# Nanobody mutations against a Halothiobacillus DUF1292 protein

The surface this nanobody covers is a set of strands and adjoining loops on a DUF1292 domain-containing protein from Halothiobacillus, where hydrophobic and aromatic side chains lie among acidic ones.

Target sequence: MTMASKILSIMPADDWYALISDEDEGIGYEPLTCFALVQTEEEGVLSTEVRPMVWADTAVMFADEIEGFMDLERIEEIGDDDDFDLDEEEQ

Starting nanobody: EVQLVESGGGLVQPGGSLTLSCAASGFSIRSYLMAWYRQAPGKKRELVAYITIGGNPTYMKSVKGRFTISRDNAKNSVYLQMNSLRAEDTAVYYCAAKGVDPDDNYWGQGTLVTVSS

Predicted starting complex, target first:
Amino acid sequence: MTMASKILSIMPADDWYALISDEDEGIGYEPLTCFALVQTEEEGVLSTEVRPMVWADTAVMFADEIEGFMDLERIEEIGDDDDFDLDEEEQ
Amino acid sequence: EVQLVESGGGLVQPGGSLTLSCAASGFSIRSYLMAWYRQAPGKKRELVAYITIGGNPTYMKSVKGRFTISRDNAKNSVYLQMNSLRAEDTAVYYCAAKGVDPDDNYWGQGTLVTVSS
Repeated sequence: MTMASKILSIMPADDWYALISDEDEGIGYEPLTCFALVQTEEEGVLSTEVRPMVWADTAVMFADEIEGFMDLERIEEIGDDDDFDLDEEEQ
Repeated sequence: EVQLVESGGGLVQPGGSLTLSCAASGFSIRSYLMAWYRQAPGKKRELVAYITIGGNPTYMKSVKGRFTISRDNAKNSVYLQMNSLRAEDTAVYYCAAKGVDPDDNYWGQGTLVTVSS
């Protein structure tokens, strides 16, 4: 059975992460590259859905097709506490 | 000197209950996904349940409906309530913390749960 699909557009995914469970590394966060609007045609019926994409190795892939994909989460204000600790603003 | 210390393991009869605790020191769990894993004799370590940074719990199929994970950021602790225990739940249970950065991985030393049948 051939399933036709195509990406209609991509959208920003700032602060979004995929949760992926790996047998060796355990569950972890992988930042999304984008969200994609995907159109699928099956038996003449068109449908669309928004799907998450991640950079995997050398290609952008749909996160929900990666073995171990668990969920998505939006996480703001996580990464830069080190810079915040230094209290260096113009003083 | 990040440290995760599990407690609450022990011997319990089938159908019984236990509560596992995991106390963190040296960092705030507020910014970490917290997870419980288990490893039964002769088997690979497996994920049991996790609770995300945003506070959303998820359970593996084998424990869903019987186990409840929770976090208390003010006490810097995470818990696993285990009900309706079965022989196949016998394992060493590990607490883990996972940050957004790949290097933010911390593991406890484990606590043994034995379900006698």

All structures and outcomes here are computed predictions, with nothing measured in a lab. Residues are numbered sequentially along each chain, not by an antibody scheme. Every mutation is in the binder, and each step builds on and is compared with the running best.

## Step 1: L33I and V100Y

Problem: Leu33 in CDR1 lies against the target's Leu19, Ile27 and Tyr29, and Val100 in CDR3 against its Tyr17, Tyr29, Ile75 and Ile78. Do L33I and V100Y together strengthen or weaken the predicted complex?

Solution: They weaken it, and the starting design stays. The variant cannot be placed reliably. Altered branching or added bulk may spoil the fit, but neither mutation can be singled out.

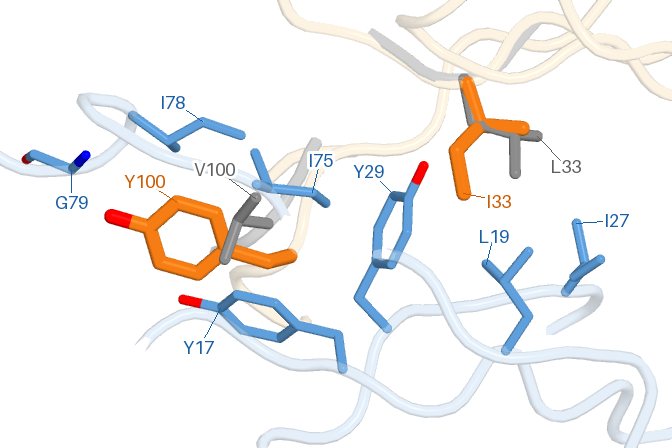
L33I and V100Y laid onto the earlier pose, with old side chains gray, new ones orange and target residues, including Tyr17, Ile27 and Tyr29, blue. In every panel, a dashed line is a polar contact in that particular model; the description keeps to bonds found in a majority of the models.

## Step 2: V100N

Problem: Binder Val100 meets the target's Tyr17, Tyr29, Ile75 and Ile78. Would you keep the V100N variant or drop it?

Solution: Drop it; predicted binding suffers. No dependable pose emerges. A polar amide probably suits these rings and hydrocarbon chains less well than valine does.

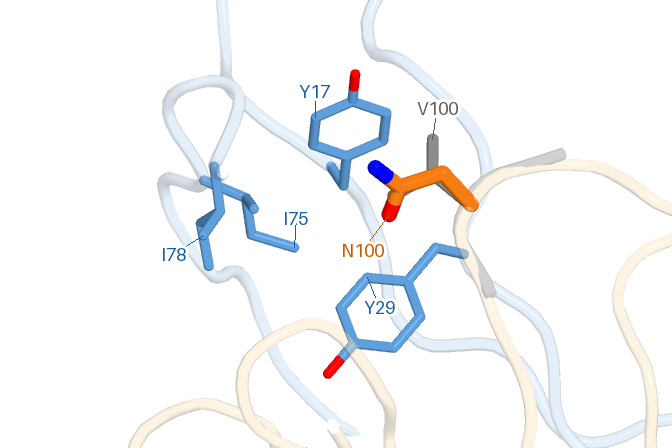
V100N beside target Tyr17, Tyr29, Ile75 and Ile78.

## Step 3: G99A

Problem: Gly99 in CDR3 only grazes target Tyr29. What is the predicted effect of G99A on binding?

Solution: Positive, so G99A joins the running best. Alanine also just grazes Tyr29, and binder Tyr37 stops packing against target Gly26. The contacts do not explain the gain, though alanine may make the loop less flexible.

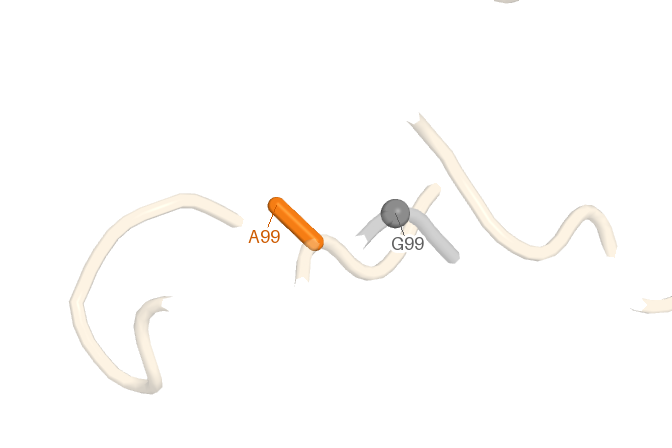
G99A, with no target residue near enough to draw.

## Step 4: S31T

Problem: Ser31 in CDR1 brushes target Ile78. Does S31T strengthen or weaken the modelled complex?

Solution: It does neither appreciably, so serine stays. Threonine has no lasting contact with the target, suggesting that the light touch matters little.

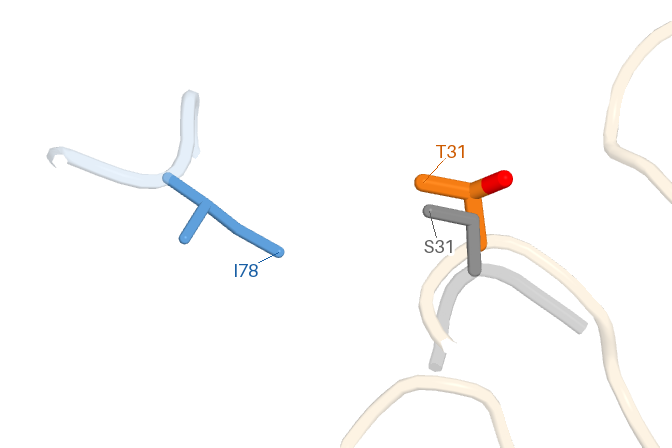
S31T near target Ile78.

## Step 5: I53P

Problem: Ile53 in CDR2 rests on target Tyr29 and Ile75, and its backbone hydrogen-bonds to that tyrosine. Would you keep I53P or drop it?

Solution: Drop it; predicted binding suffers badly. The binder's placement becomes uncertain. Proline restricts the backbone and has less reach, which could disturb both loop shape and packing.

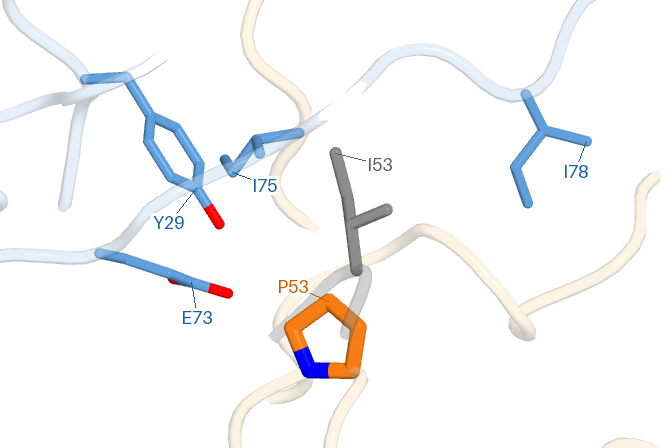
I53P with target Tyr29, Glu73, Ile75 and Ile78.

## Step 6: V100A

Problem: In the running best, Val100 sits against target Tyr17 and Tyr29. What is the expected effect of V100A on binding?

Solution: Negative, and strongly so. Valine stays. There is no trustworthy pose to inspect, but alanine is probably too small to fill the space by the two rings.

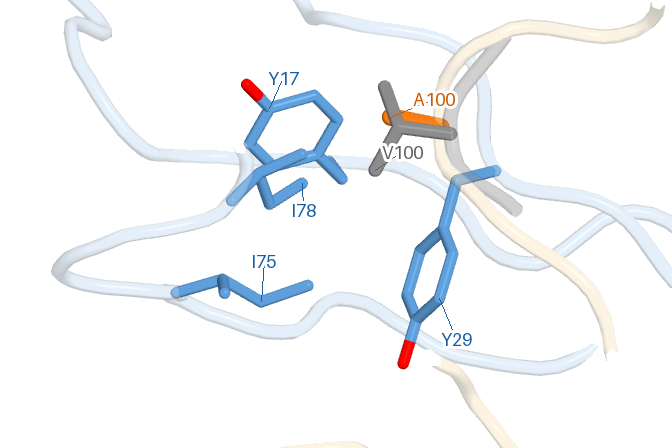
V100A with target Tyr17, Tyr29, Ile75 and Ile78.

## Step 7: L33Q and I53L

Problem: Binder Leu33 covers target Leu19, Ile27 and Tyr29, while binder Ile53 contacts target Tyr29 and Ile75. Do L33Q and I53L strengthen or weaken the predicted complex?

Solution: They weaken it greatly, and neither is kept. No convincing arrangement is found. Glutamine may put a polar group on a hydrophobic patch, and leucine may fit differently, but their effects cannot be separated.

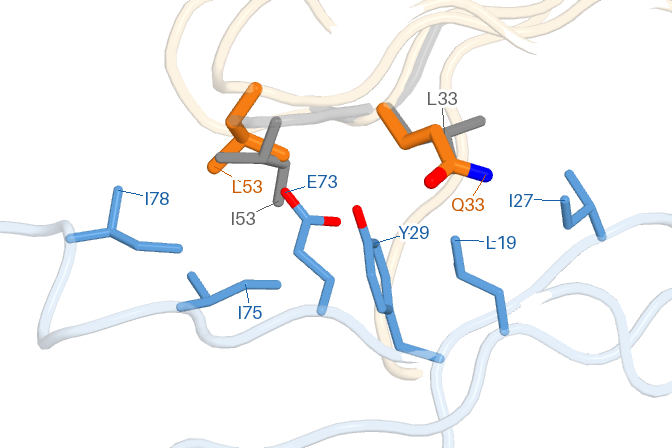
L33Q and I53L laid onto the earlier pose, near target Leu19, Ile27, Tyr29 and Ile75.

## Step 8: I53W

Problem: Binder Ile53 still leans on target Tyr29 and Ile75. Would you keep or drop I53W?

Solution: Drop it; computed binding falls steeply, and the pose is unresolved. Tryptophan is hydrophobic but probably too bulky. Taken with the proline result, this suggests that shape matters here.

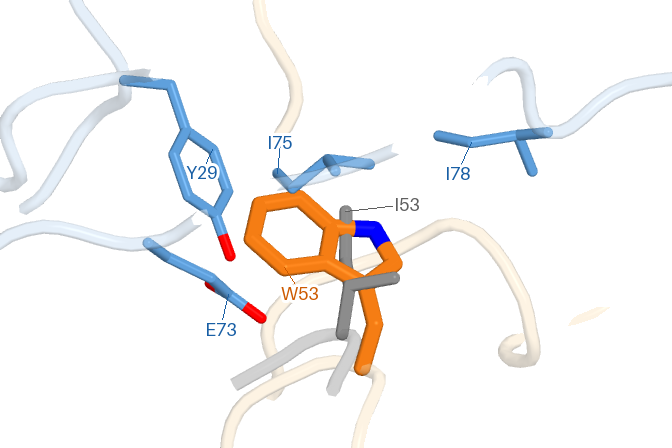
I53W laid onto the earlier pose, with target Tyr29, Glu73, Ile75 and Ile78.

## Step 9: K98F

Problem: Lys98 in CDR3 hydrogen-bonds to the backbone of target Glu25. How does K98F affect predicted binding?

Solution: Positively, and K98F is carried forward. Phe98 trades that bond for packing against target Gly26 and Ile27, and binder Leu47 now reaches Ile27 too. Binder Tyr37 loses its hydrogen bond to the Ile27 backbone, while the backbone of binder Ile53 switches partners from target Tyr29 to Glu73. The added nonpolar contact plausibly outweighs the lost bonds.

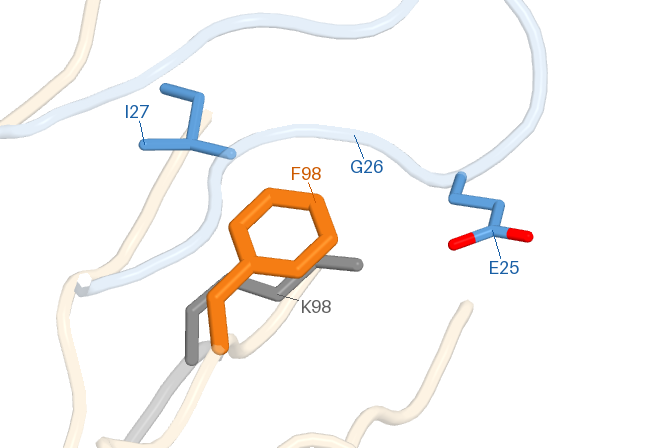
K98F beside target Glu25, Gly26 and Ile27.

## Step 10: Y50I and F98L

Problem: Tyr50 in CDR2 presses on target Leu19, Ile27 and Met70, and binder Phe98 on target Gly26 and Ile27. Do Y50I and F98L strengthen or weaken the modelled complex?

Solution: They weaken it sharply, so both rings stay. The variant has no reliable pose. Smaller aliphatic side chains may cover target Ile27 poorly, though either mutation could be responsible.

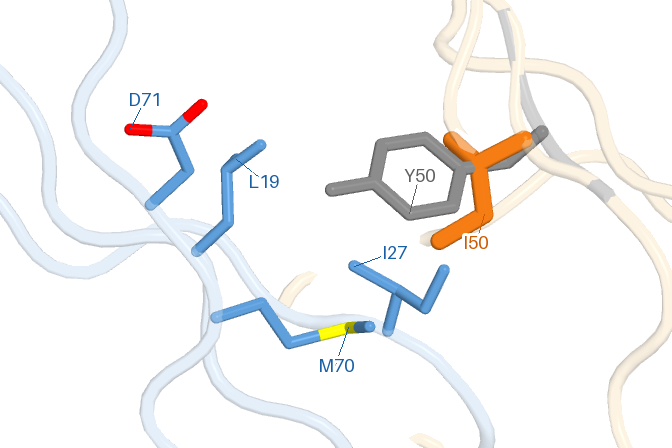
Y50I laid onto the earlier pose, with target Leu19, Ile27, Met70 and Asp71.

## Step 11: Y50R and V100F

Problem: Binder Tyr50 touches target Leu19, Ile27 and Met70, and binder Val100 touches target Tyr17 and Tyr29. Would you keep a variant with Y50R and V100F?

Solution: Drop it; predicted binding is far poorer, and its placement is doubtful. A charge on a hydrophobic patch, an oversized ring by the tyrosines, or both could account for this.

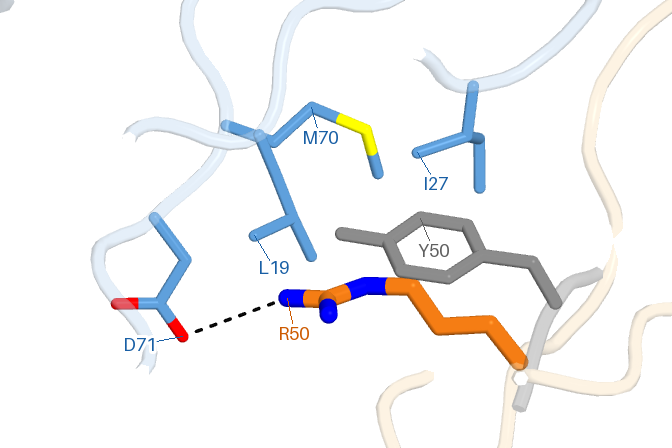
Y50R with target Leu19, Ile27, Met70 and Asp71.

## Step 12: V100M

Problem: Binder Val100 nestles against target Tyr17 and Tyr29. What verdict describes the predicted effect of V100M on binding?

Solution: Negative, so valine remains. Methionine retains both contacts and adds target Ile75, so contacts alone do not explain the loss. Its flexible chain may cost more to hold in place than compact valine.

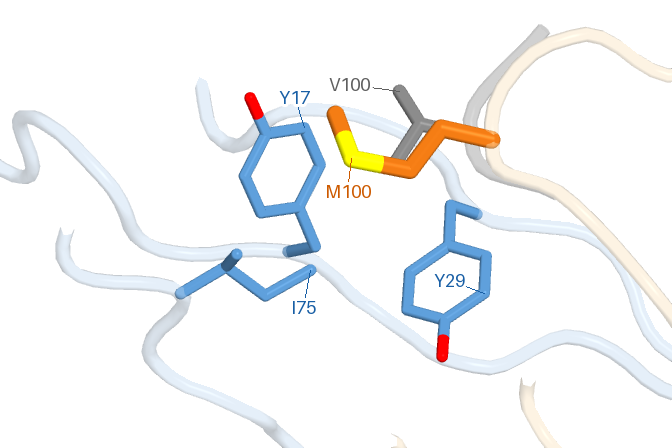
V100M against target Tyr17, Tyr29 and Ile75.

## Step 13: R30Y

Problem: Arg30 in CDR1 has no persistent partner on the target. Does R30Y strengthen or weaken the predicted complex?

Solution: It does neither to any clear degree, and arginine stays. Tyrosine finds no steady partner either, so this position probably contributes little.

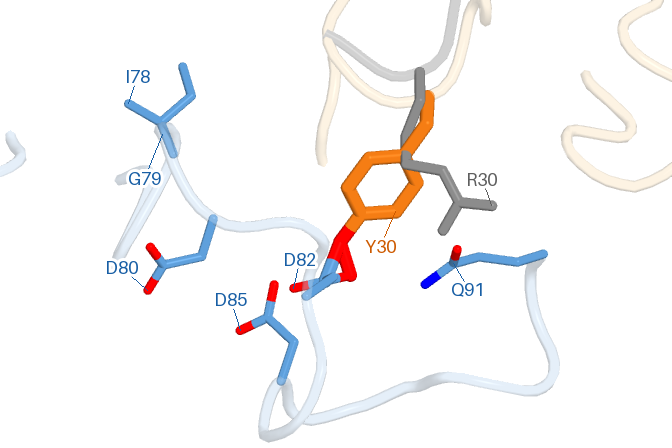
R30Y with target residues including Ile78, Asp80, Asp82 and Asp85.

## Step 14: T52V

Problem: Thr52 in CDR2 lies against target Glu73 and hydrogen-bonds to it. Would you keep T52V or drop it?

Solution: Drop it; modelled binding suffers. Valine preserves the packing but loses the bond. Because the two side chains are similar in shape, the missing hydroxyl is the likely cause.

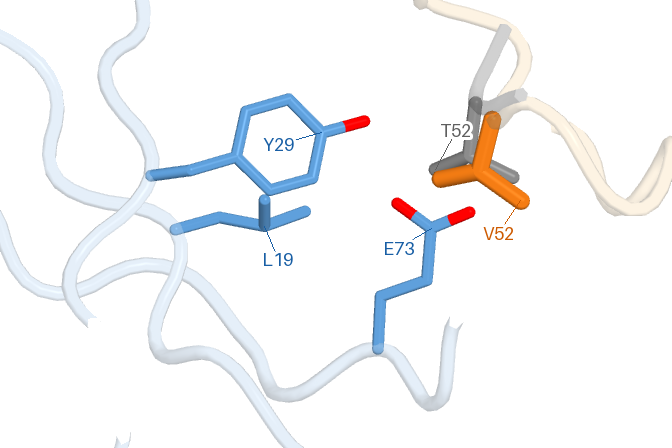
T52V with target Leu19, Tyr29 and Glu73.

## Step 15: S31T

Problem: With Phe98 now in the binder, its Ser31 still skims target Ile78. What is the expected effect of S31T on binding?

Solution: Neutral, and the running best is unchanged. Threonine again makes no stable contact, consistent with a position at the edge of the interface.

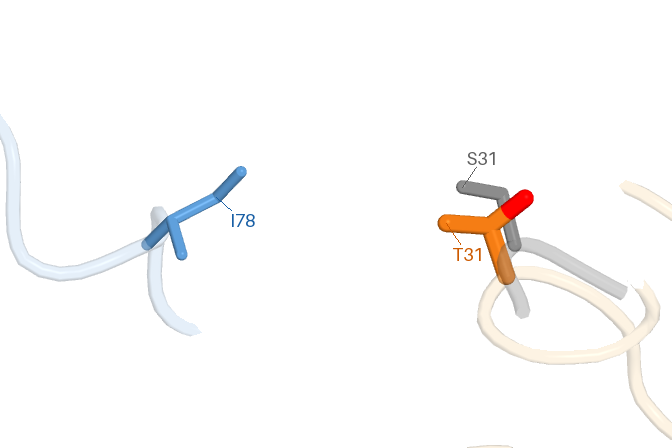
S31T beside target Ile78.

## Step 16: Y32H and G54N

Problem: Tyr32 in CDR1 has no consistent target contact, while Gly54 in CDR2 hydrogen-bonds through its backbone to target Glu73. Do Y32H and G54N strengthen or weaken the predicted complex?

Solution: They strengthen it, and both are kept. Asn54 retains the backbone bond, adds packing and another hydrogen bond to target Glu73, and bonds to the backbone of target Arg74. His32 finds no steady partner, and binder Tyr50 loses contact with target Leu19. The new bonds offer a plausible reason, but neither mutation is tested alone.

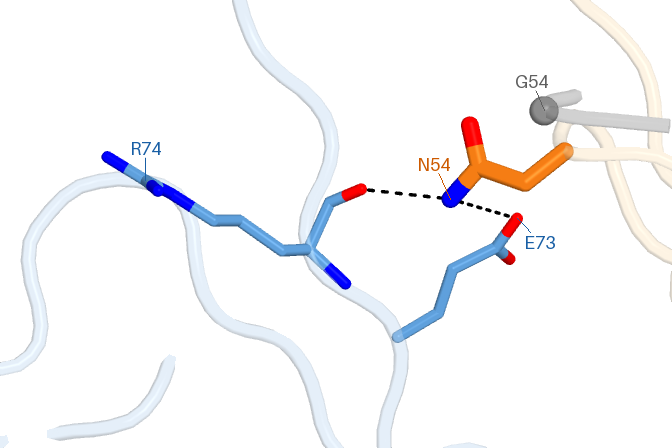
G54N with target Glu73 and Arg74.

## The overall best design

The best design carries Y32H, G54N, K98F and G99A. It ranks far above the start in predicted binding, and its interface is modelled with moderate confidence.

Final sequence: EVQLVESGGGLVQPGGSLTLSCAASGFSIRSHLMAWYRQAPGKKRELVAYITINGNPTYMKSVKGRFTISRDNAKNSVYLQMNSLRAEDTAVYYCAAFAVDPDDNYWGQGTLVTVSS

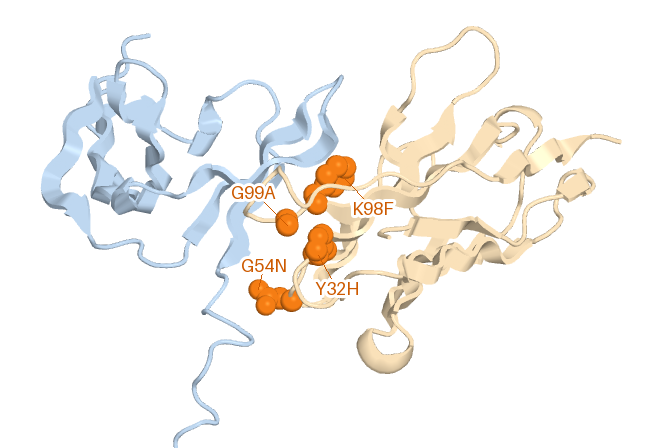
The whole final complex, with the target pale blue, the binder pale orange and side chains that differ from the start as orange spheres.

## What this target wants from a binder

The predictions favor a closely fitted hydrophobic center. Binder Leu33 covers target Leu19, Ile27 and Tyr29, while binder Leu47 and the aromatic Tyr50 and Phe98 gather around Ile27. Compact, branched side chains appear to suit binder position 53, where isoleucine meets target Tyr29 and Ile75, and position 100, where valine meets target Tyr17 and Tyr29. Alanine is preferred to glycine at binder position 99.

Around that center, the predictions favor polar partners for the acidic rim. Binder Thr52 and Asn54 hydrogen-bond to target Glu73. In the framework, Lys44 forms a salt bridge with target Glu23 and Arg45 bonds to the backbone of target Asp24, though no step tests either.

They argue against smaller, polar or longer replacements for binder Val100, proline or tryptophan at 53, removing the hydroxyl at 52, and giving up the rings at 50 and 98 together. Changes at 33 and 50 also call for caution, although they are tested only in paired mutations.